The binder covers a surface of a MADS-box domain-containing protein made of an exposed β-strand edge and the helices on either side of it. All structures and binding effects here are computed estimates that experiments would have to confirm.

The target sequence is MGRGRVELKRIENKINRQVTFAKRRNGLLKKAYELSVLCDAEVALIIFSNRGKLYEFCSSSSMLKTLDRYQKCSYGAVEVSKPAKELESSYREYLKLKARYEELQRTQRCLVLQPYHSFGLPY

The starting 64-residue minibinder is ERIISVERISESLDSDSKIVVYEDEDGNYFIIFIIESEDDGTMAIILIRVNSDEDVERVIEILR

Folding the sequences together gives this model.
Amino acid sequence: MGRGRVELKRIENKINRQVTFAKRRNGLLKKAYELSVLCDAEVALIIFSNRGKLYEFCSSSSMLKTLDRYQKCSYGAVEVSKPAKELESSYREYLKLKARYEELQRTQRCLVLQPYHSFGLPY
Amino acid sequence: ERIISVERISESLDSDSKIVVYEDEDGNYFIIFIIESEDDGTMAIILIRVNSDEDVERVIEILR
């Protein structure tokens, strides 16, 4: 009774968290779109899940240019912008890792027969 | 250089949500809406730039 019930509760809690996140994500995406149809509003939304999935929306032509605008504005008010800078930094790092992974995939295809990399020795 | 700050915690968002508003020297208003949820692990930010006090009020109402 005890151990089996605890495992079932953990699985149920994980499913409930996924449903709650999906509802929040969809609600935020809807708000961002609604904001973007205000007159001259410029809108950017970045969402990270606890599993590292990224969801984004940008009303302008470039998310990075939009983010740069806030980085410059927040230099004088760092205390208030700290969480925003951390999330922006995480987004920029995500983009760098994604590009690096895609580059390594191409290189890995060319070097698939070199076992030194496949041994996985800690370096 | 005038800073307009609006802090909001909303239970409808099930988390610690904050709204901060800045005004620059050119009359642009920059709104930062941040969500950090412990329940589902969501980390989110909405960045909004508008150019009037009226639009700031509209944005805050939508975010509520």

The binder's fourth strand pairs with the target strand running from Glu42 to Phe48. Each step makes substitutions in the binder and compares the result with the parent, the best design so far.

Step 1 makes Met43→Ser and Ile46→Met in the fourth strand, where Met43 rests on target Leu87 and Ile46 on target Leu45. How does this change predicted binding? It boosts binding, and the variant becomes the parent. Ser43 gives up the side-chain contact but keeps its backbone bond to target Phe48. Met46 reaches target Ala32 and Val43 as well as Leu45, and binder Gly41 gains a backbone bond to target Asn50. Flexible methionine may fill this hydrophobic patch better, though the substitutions are not separated.

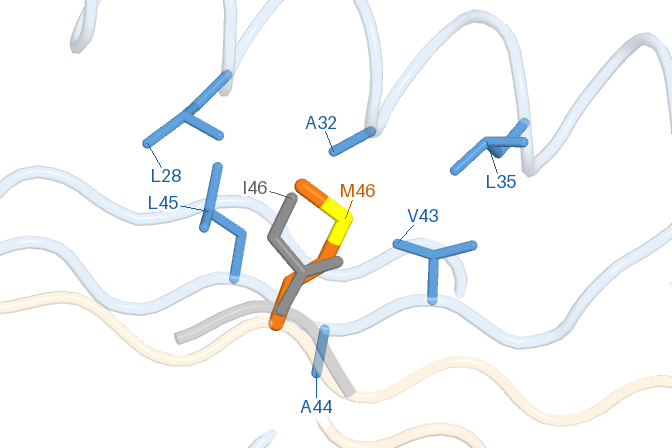
Ile46→Met near target Ala32, Val43 and Leu45, with the old side chain gray, the new one orange and target residues blue. In every panel, a dashed line is a polar contact in that particular model; only those that persist from model to model count as bonds in the text.

Step 2 tries Ile3→Met and Gly41→Gln. Ile3, near the N-terminus, lies against target Ser74, while Gly41 bonds to Asn50 at the start of the fourth strand. Is the target predicted to be held more firmly? No, less firmly. Met3 only grazes target Cys73. Gln41 still hydrogen-bonds to Asn50, but no longer backbone to backbone, so glycine's conformational freedom may suit this spot.

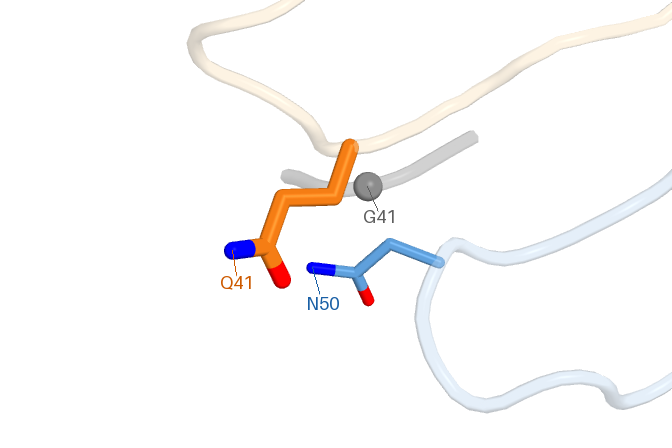
Gly41→Gln beside target Asn50.

Step 3 pairs Tyr22→Phe with Ile45→Val. Second-strand Tyr22 touches target Ser74, and fourth-strand Ile45 touches target Ile46, Ala84 and Leu87. In which direction does predicted binding move? Neither, to any clear degree, so the parent stays. Phe22 meets target Cys73 and Tyr75, while Val45 keeps the strand pairing and its contacts with Ala84 and Leu87, which apparently suffices.

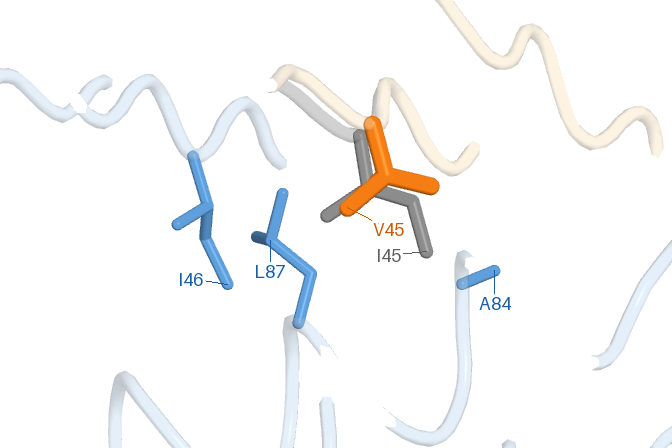
Ile45→Val among target Ile46, Ala84 and Leu87.

Step 4 combines Phe30→Trp, Phe33→Tyr and Asp39→Glu. In the third strand, Phe30 lies against target Arg69, Tyr70 and Cys73, and Phe33 brushes Leu28. Loop residue Asp39 skims target Arg17. Is modelled binding tighter, looser or the same? About the same. Trp30 retains Arg69 and Tyr70, and the other new residues remain marginal. These conservative changes seem tolerated, even though binder Ile48 and Arg49 lose backbone hydrogen bonds to Tyr70.

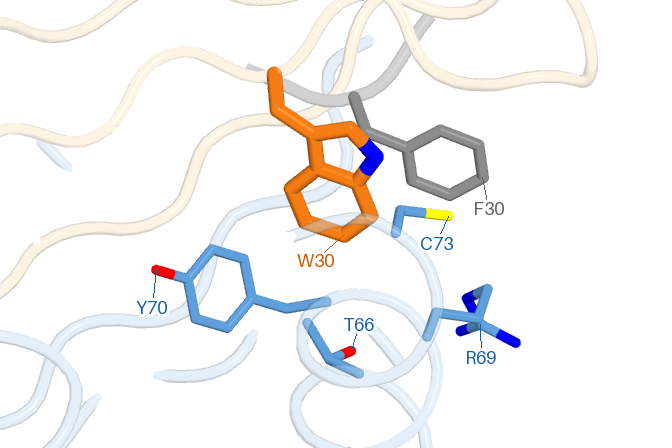
Phe30→Trp near target Arg69, Tyr70 and Cys73.

Step 5 introduces Ile45→Val, Ile48→Val and Leu63→Lys. Ile45 sits as before, fourth-strand Ile48 presses on target Leu35 and Val43, and helical Leu63 grazes target Lys31 and Leu35. What happens to predicted binding? It erodes sharply. Val45 trades its packing partners for target Leu97, Val48 loses Leu35 and the bond to Tyr70, and binder Val20 and Ile32 leave target Val80. Since Val45 was tolerated in step 3, suspicion falls on shortening residue 48, adding a charge near hydrophobic surface, or the combination.

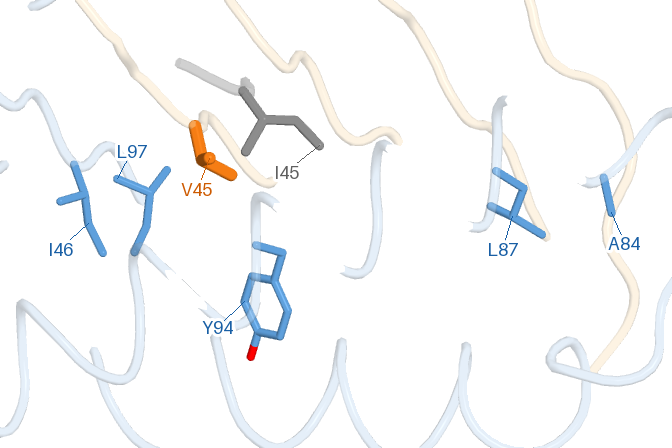
Ile45→Val with target Ile46, Ala84, Leu87 and Leu97.

Step 6 makes Ile32→Val and Ile34→Thr in the third strand. Ile32 covers target Tyr70 and Val80, and Ile34 covers Val80, Pro83 and Ala84. Does the variant grip more firmly in the prediction? No, about as firmly. Val32 keeps only Tyr70 and Thr34 only Ala84, but binder Ile3 and Lys18 pick up contacts with Val80, which may compensate.

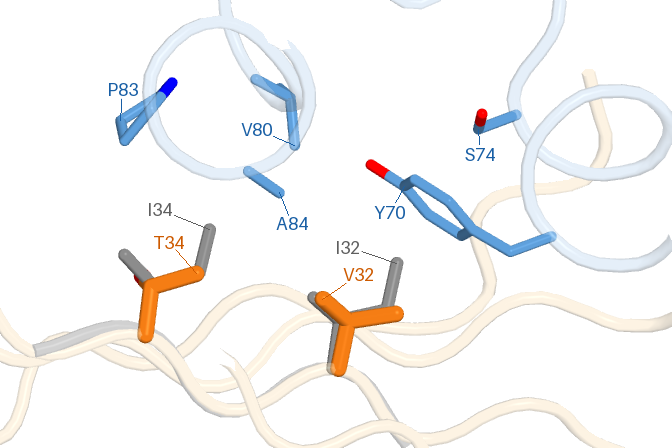
Ile32→Val and Ile34→Thr facing target Tyr70, Val80, Pro83 and Ala84.

Step 7 brings Arg8→Tyr, Asp55→Arg and Ile62→Pro. First-strand Arg8 has no consistent target partner. In the helix, Asp55 skims target Cys39, while Ile62 touches Lys31 and Leu35 and bonds to Lys31 through its backbone. Which way does computed binding go? Steeply downward, with no reliable bound arrangement left to inspect. Proline lacks a backbone amide hydrogen and could disrupt the helix, but the other substitutions may contribute.

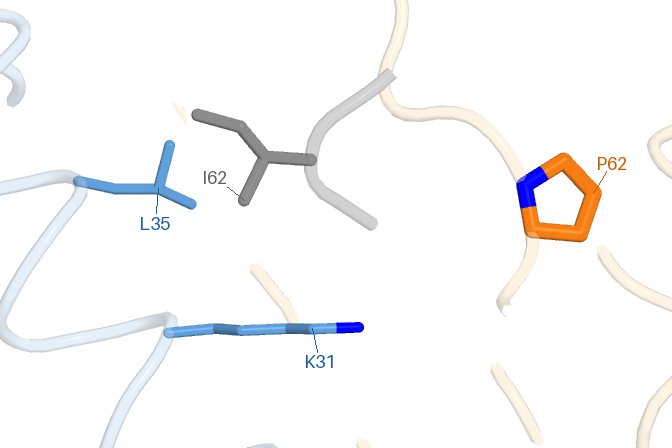
Ile62→Pro near target Lys31 and Leu35, with the variant laid onto the parent's pose.

Step 8 tests Ile3→Phe and Ile48→Met, replacing residues that touch target Ser74 and the Leu35–Val43 patch, respectively. What is the predicted verdict: tighter, looser or unchanged? Essentially unchanged. Phe3 finds no lasting contact, and Met48 loses Leu35 but keeps Val43 and the backbone bond to Tyr70. Losing the Leu35 contact is thus probably not enough to explain step 5.

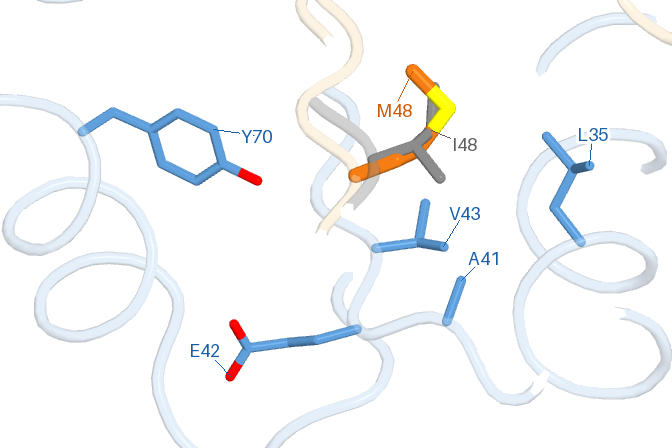
Ile48→Met near target Leu35, Val43 and Tyr70.

Step 9 makes Ile35→Val, Glu38→Arg and Asp40→Leu. Third-strand Ile35 rests on target Arg24 and Leu28. In the following loop, Glu38 has no regular partner, while Asp40 touches target Thr20 and Phe21 and forms a salt bridge with Arg24. What does this do to expected binding? It weakens it. Neither Val35 nor Arg38 makes sustained contact, and Leu40 packs against Arg24 but cannot balance its charge. Either the lost packing or the lost salt bridge could be responsible.

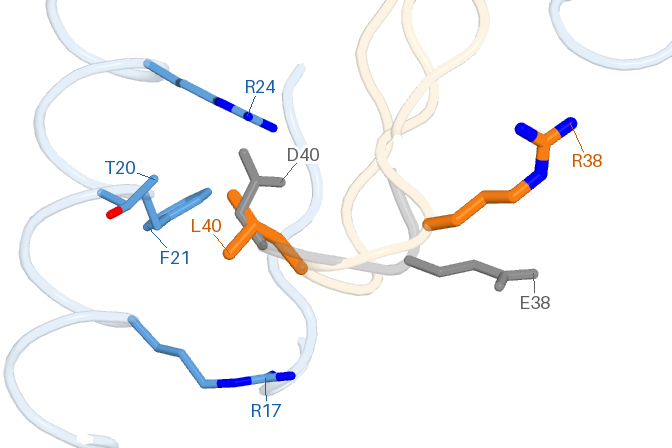
Asp40→Leu and Glu38→Arg near target Arg17, Thr20, Phe21 and Arg24.

Step 10 combines Glu1→Pro, Asp40→Asn and Arg64→Pro. Terminal Glu1 and Arg64 brush target Lys72 and Lys31, respectively, and Asp40 pairs with Arg24. Is the modelled hold any firmer? No, far less firm. The binder shifts, placing Pro1 on target Cys73, Asn40 on Asn50 and Pro64 on Leu28. Asparagine resembles aspartate but lacks its charge, which may matter, although the prolines confound that reading.

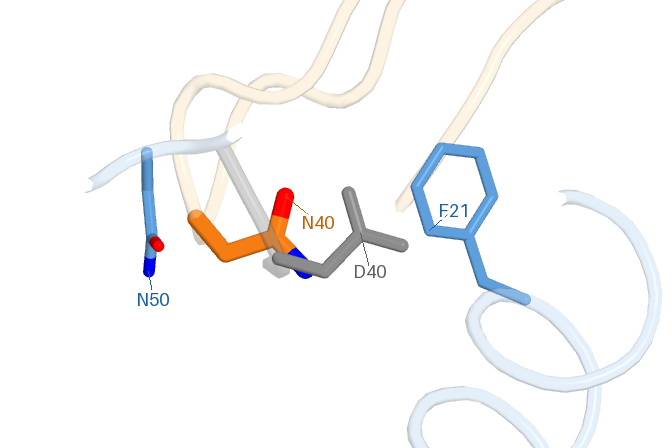
Asp40→Asn near target Phe21 and Asn50, with the old binder laid onto the new pose.

Step 11 tries Ile35→Thr and Leu47→Val. Ile35 lies on target Arg24 and Leu28, while fourth-strand Leu47 pairs with target Ala44 and touches Tyr70. Does predicted binding rise, fall or hold? It falls. Val47 preserves both interactions, but Thr35 loses its partners, and neighboring Ile34 leaves target Pro83 and Ala84. Together with step 9, this suggests that position 35 needs isoleucine's reach.

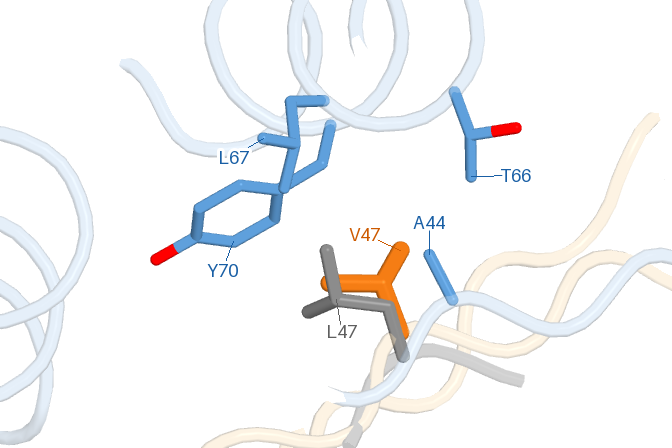
Leu47→Val near target Ala44 and Tyr70.

Step 12 makes Glu1→Trp and Met46→Val. Glu1 grazes target Lys72, and Met46 spans target Ala32, Val43 and Leu45. Is the computed fit tighter, looser or the same? Much looser. The binder shifts, Trp1 settles on target Cys73, Val46 only skims the hydrophobic patch, and the Gly41 bond to Asn50 disappears. Valine is probably too short, consistent with step 1, though the bulky tryptophan may share the blame.

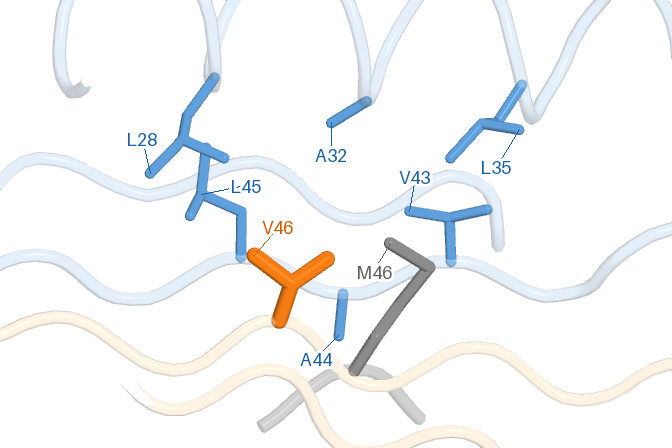
Met46→Val near target Leu28, Ala32, Val43 and Leu45.

Step 13 introduces Glu1→Gly, Glu36→Tyr and Ile45→Leu. Glu1 brushes target Lys72, third-strand Glu36 sits near the like-charged target Glu86, and Ile45 contacts target Ile46, Ala84 and Leu87. How does predicted binding respond? It strengthens, and this variant becomes the parent. Gly1 bonds to Lys72 through its backbone, binder Asp24 gains a salt bridge to that lysine, and Tyr22 bonds to the backbone of target Cys73. Leu45 keeps Ala84 and Leu87. Tyr36 makes no stable contact but removes a likely repulsion. Any of these changes could contribute.

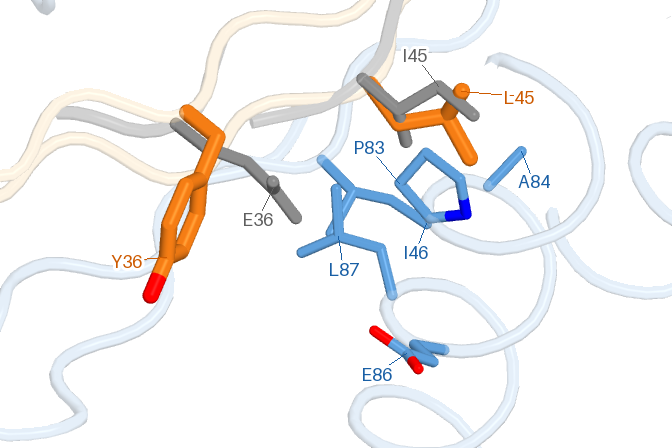
Ile45→Leu and Glu36→Tyr near target Ile46, Ala84, Glu86 and Leu87.

Step 14 pairs Asp14→Asn with Phe30→Trp. Loop residue Asp14 forms a salt bridge with target Arg24, and Phe30 now touches target Tyr70, Lys72 and Cys73. Is a firmer hold expected? No, a similar one, so the parent stays. Asn14 loses the bridge, Trp30 rests on Arg69 and Tyr70, and Gly1 and Ile3 release Lys72. These contacts seem dispensable, or are offset as binder Ile3 and Tyr22 pack against target Ala77.

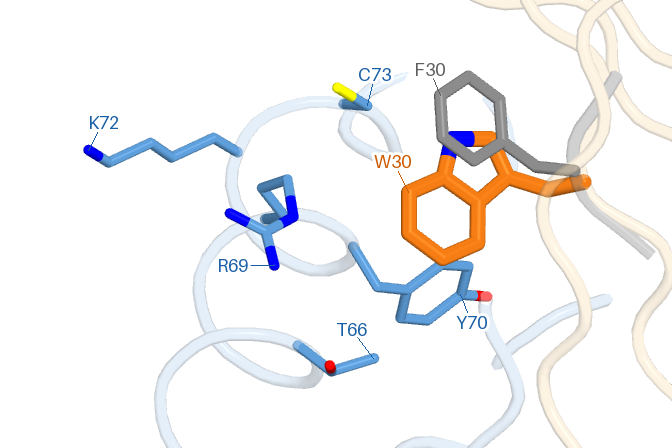
Phe30→Trp near target Arg69, Tyr70, Lys72 and Cys73.

Step 15 makes Asp40→Leu and Ile62→Arg. Asp40 touches target Arg17, Thr20 and Phe21 while pairing with Arg24, and Ile62 contacts target Lys31 and Leu35. In which direction does modelled binding move? Downward. Arg62 retains both contacts, whereas Leu40 keeps only Arg17 and Phe21. The missing salt bridge is a plausible cause, though arginine also brings positive charge near Lys31.

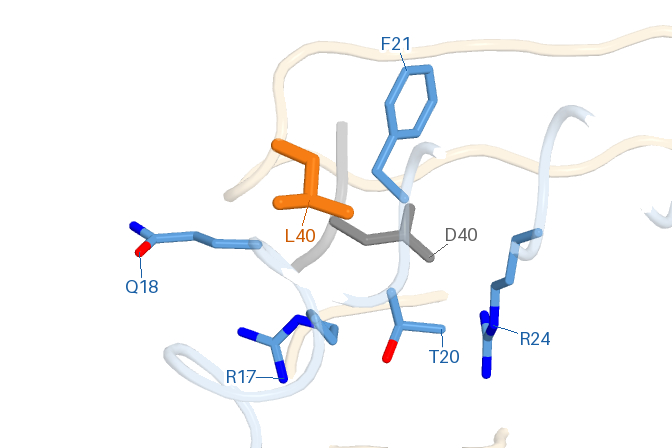
Asp40→Leu near target Arg17, Thr20, Phe21 and Arg24.

Step 16 couples Asp40→Leu, at the same Arg24 salt bridge, with Val59→Ala, where the binder's helix rests on target Leu35 and Cys39. Does the prediction come out tighter, looser or level? Looser. Leu40 touches only target Arg17, and Ala59 scarcely reaches its partners. New hydrogen bonds from binder Ser12 and Ser15 to Arg24 apparently cannot make up for the lost charge and packing.

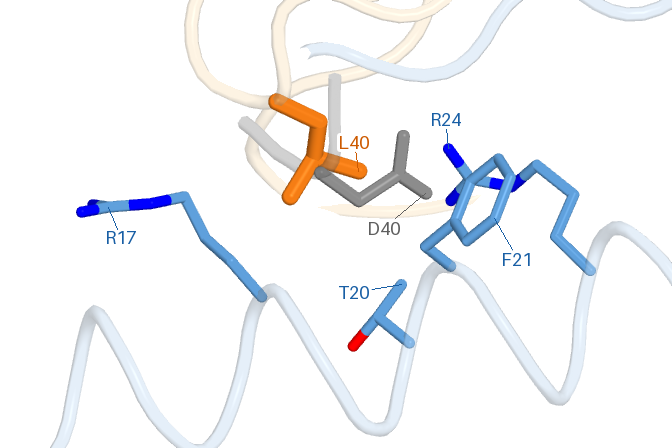
Asp40→Leu with target Arg17, Thr20, Phe21 and Arg24.

The best design overall comes from step 13 and carries Glu1→Gly, Glu36→Tyr, Met43→Ser, Ile45→Leu and Ile46→Met. It is predicted to bind better than the start, with a confidently modelled interface.

Its sequence is GRIISVERISESLDSDSKIVVYEDEDGNYFIIFIIYSEDDGTSALMLIRVNSDEDVERVIEILR

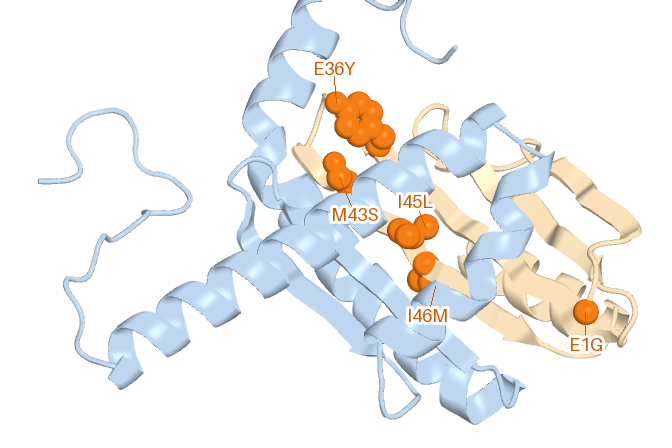
The whole final complex, with the target pale blue, the binder pale orange and side chains that differ from the start as orange spheres.

The predictions favor a binder whose residues 41 to 49 pair with the target's strand edge, with glycine at 41 and hydrophobic side chains alongside. Binder position 46 does best with long, flexible methionine against target Ala32, Val43 and Leu45. Position 45 accepts leucine, isoleucine or, in one setting, valine against Ala84 and Leu87, and position 48 accepts isoleucine or methionine against Val43.

Around that strand, the models favor isoleucine at binder position 35 and aspartate at 40, both meeting target Arg24. Every variant lacking either fares worse, though always with other substitutions present. Position 30 takes either phenylalanine or tryptophan against target Tyr70, and 32 and 34 tolerate smaller residues. The best design also has glycine at position 1, no negative charge at 36, and hydrophobic residues at 59 and 62 over target Leu35. The changes to avoid, as far as these combined substitutions show, are shortening residues 35 or 46, neutralizing Asp40, putting proline in the helix or at the chain ends, and placing tryptophan at the N-terminus.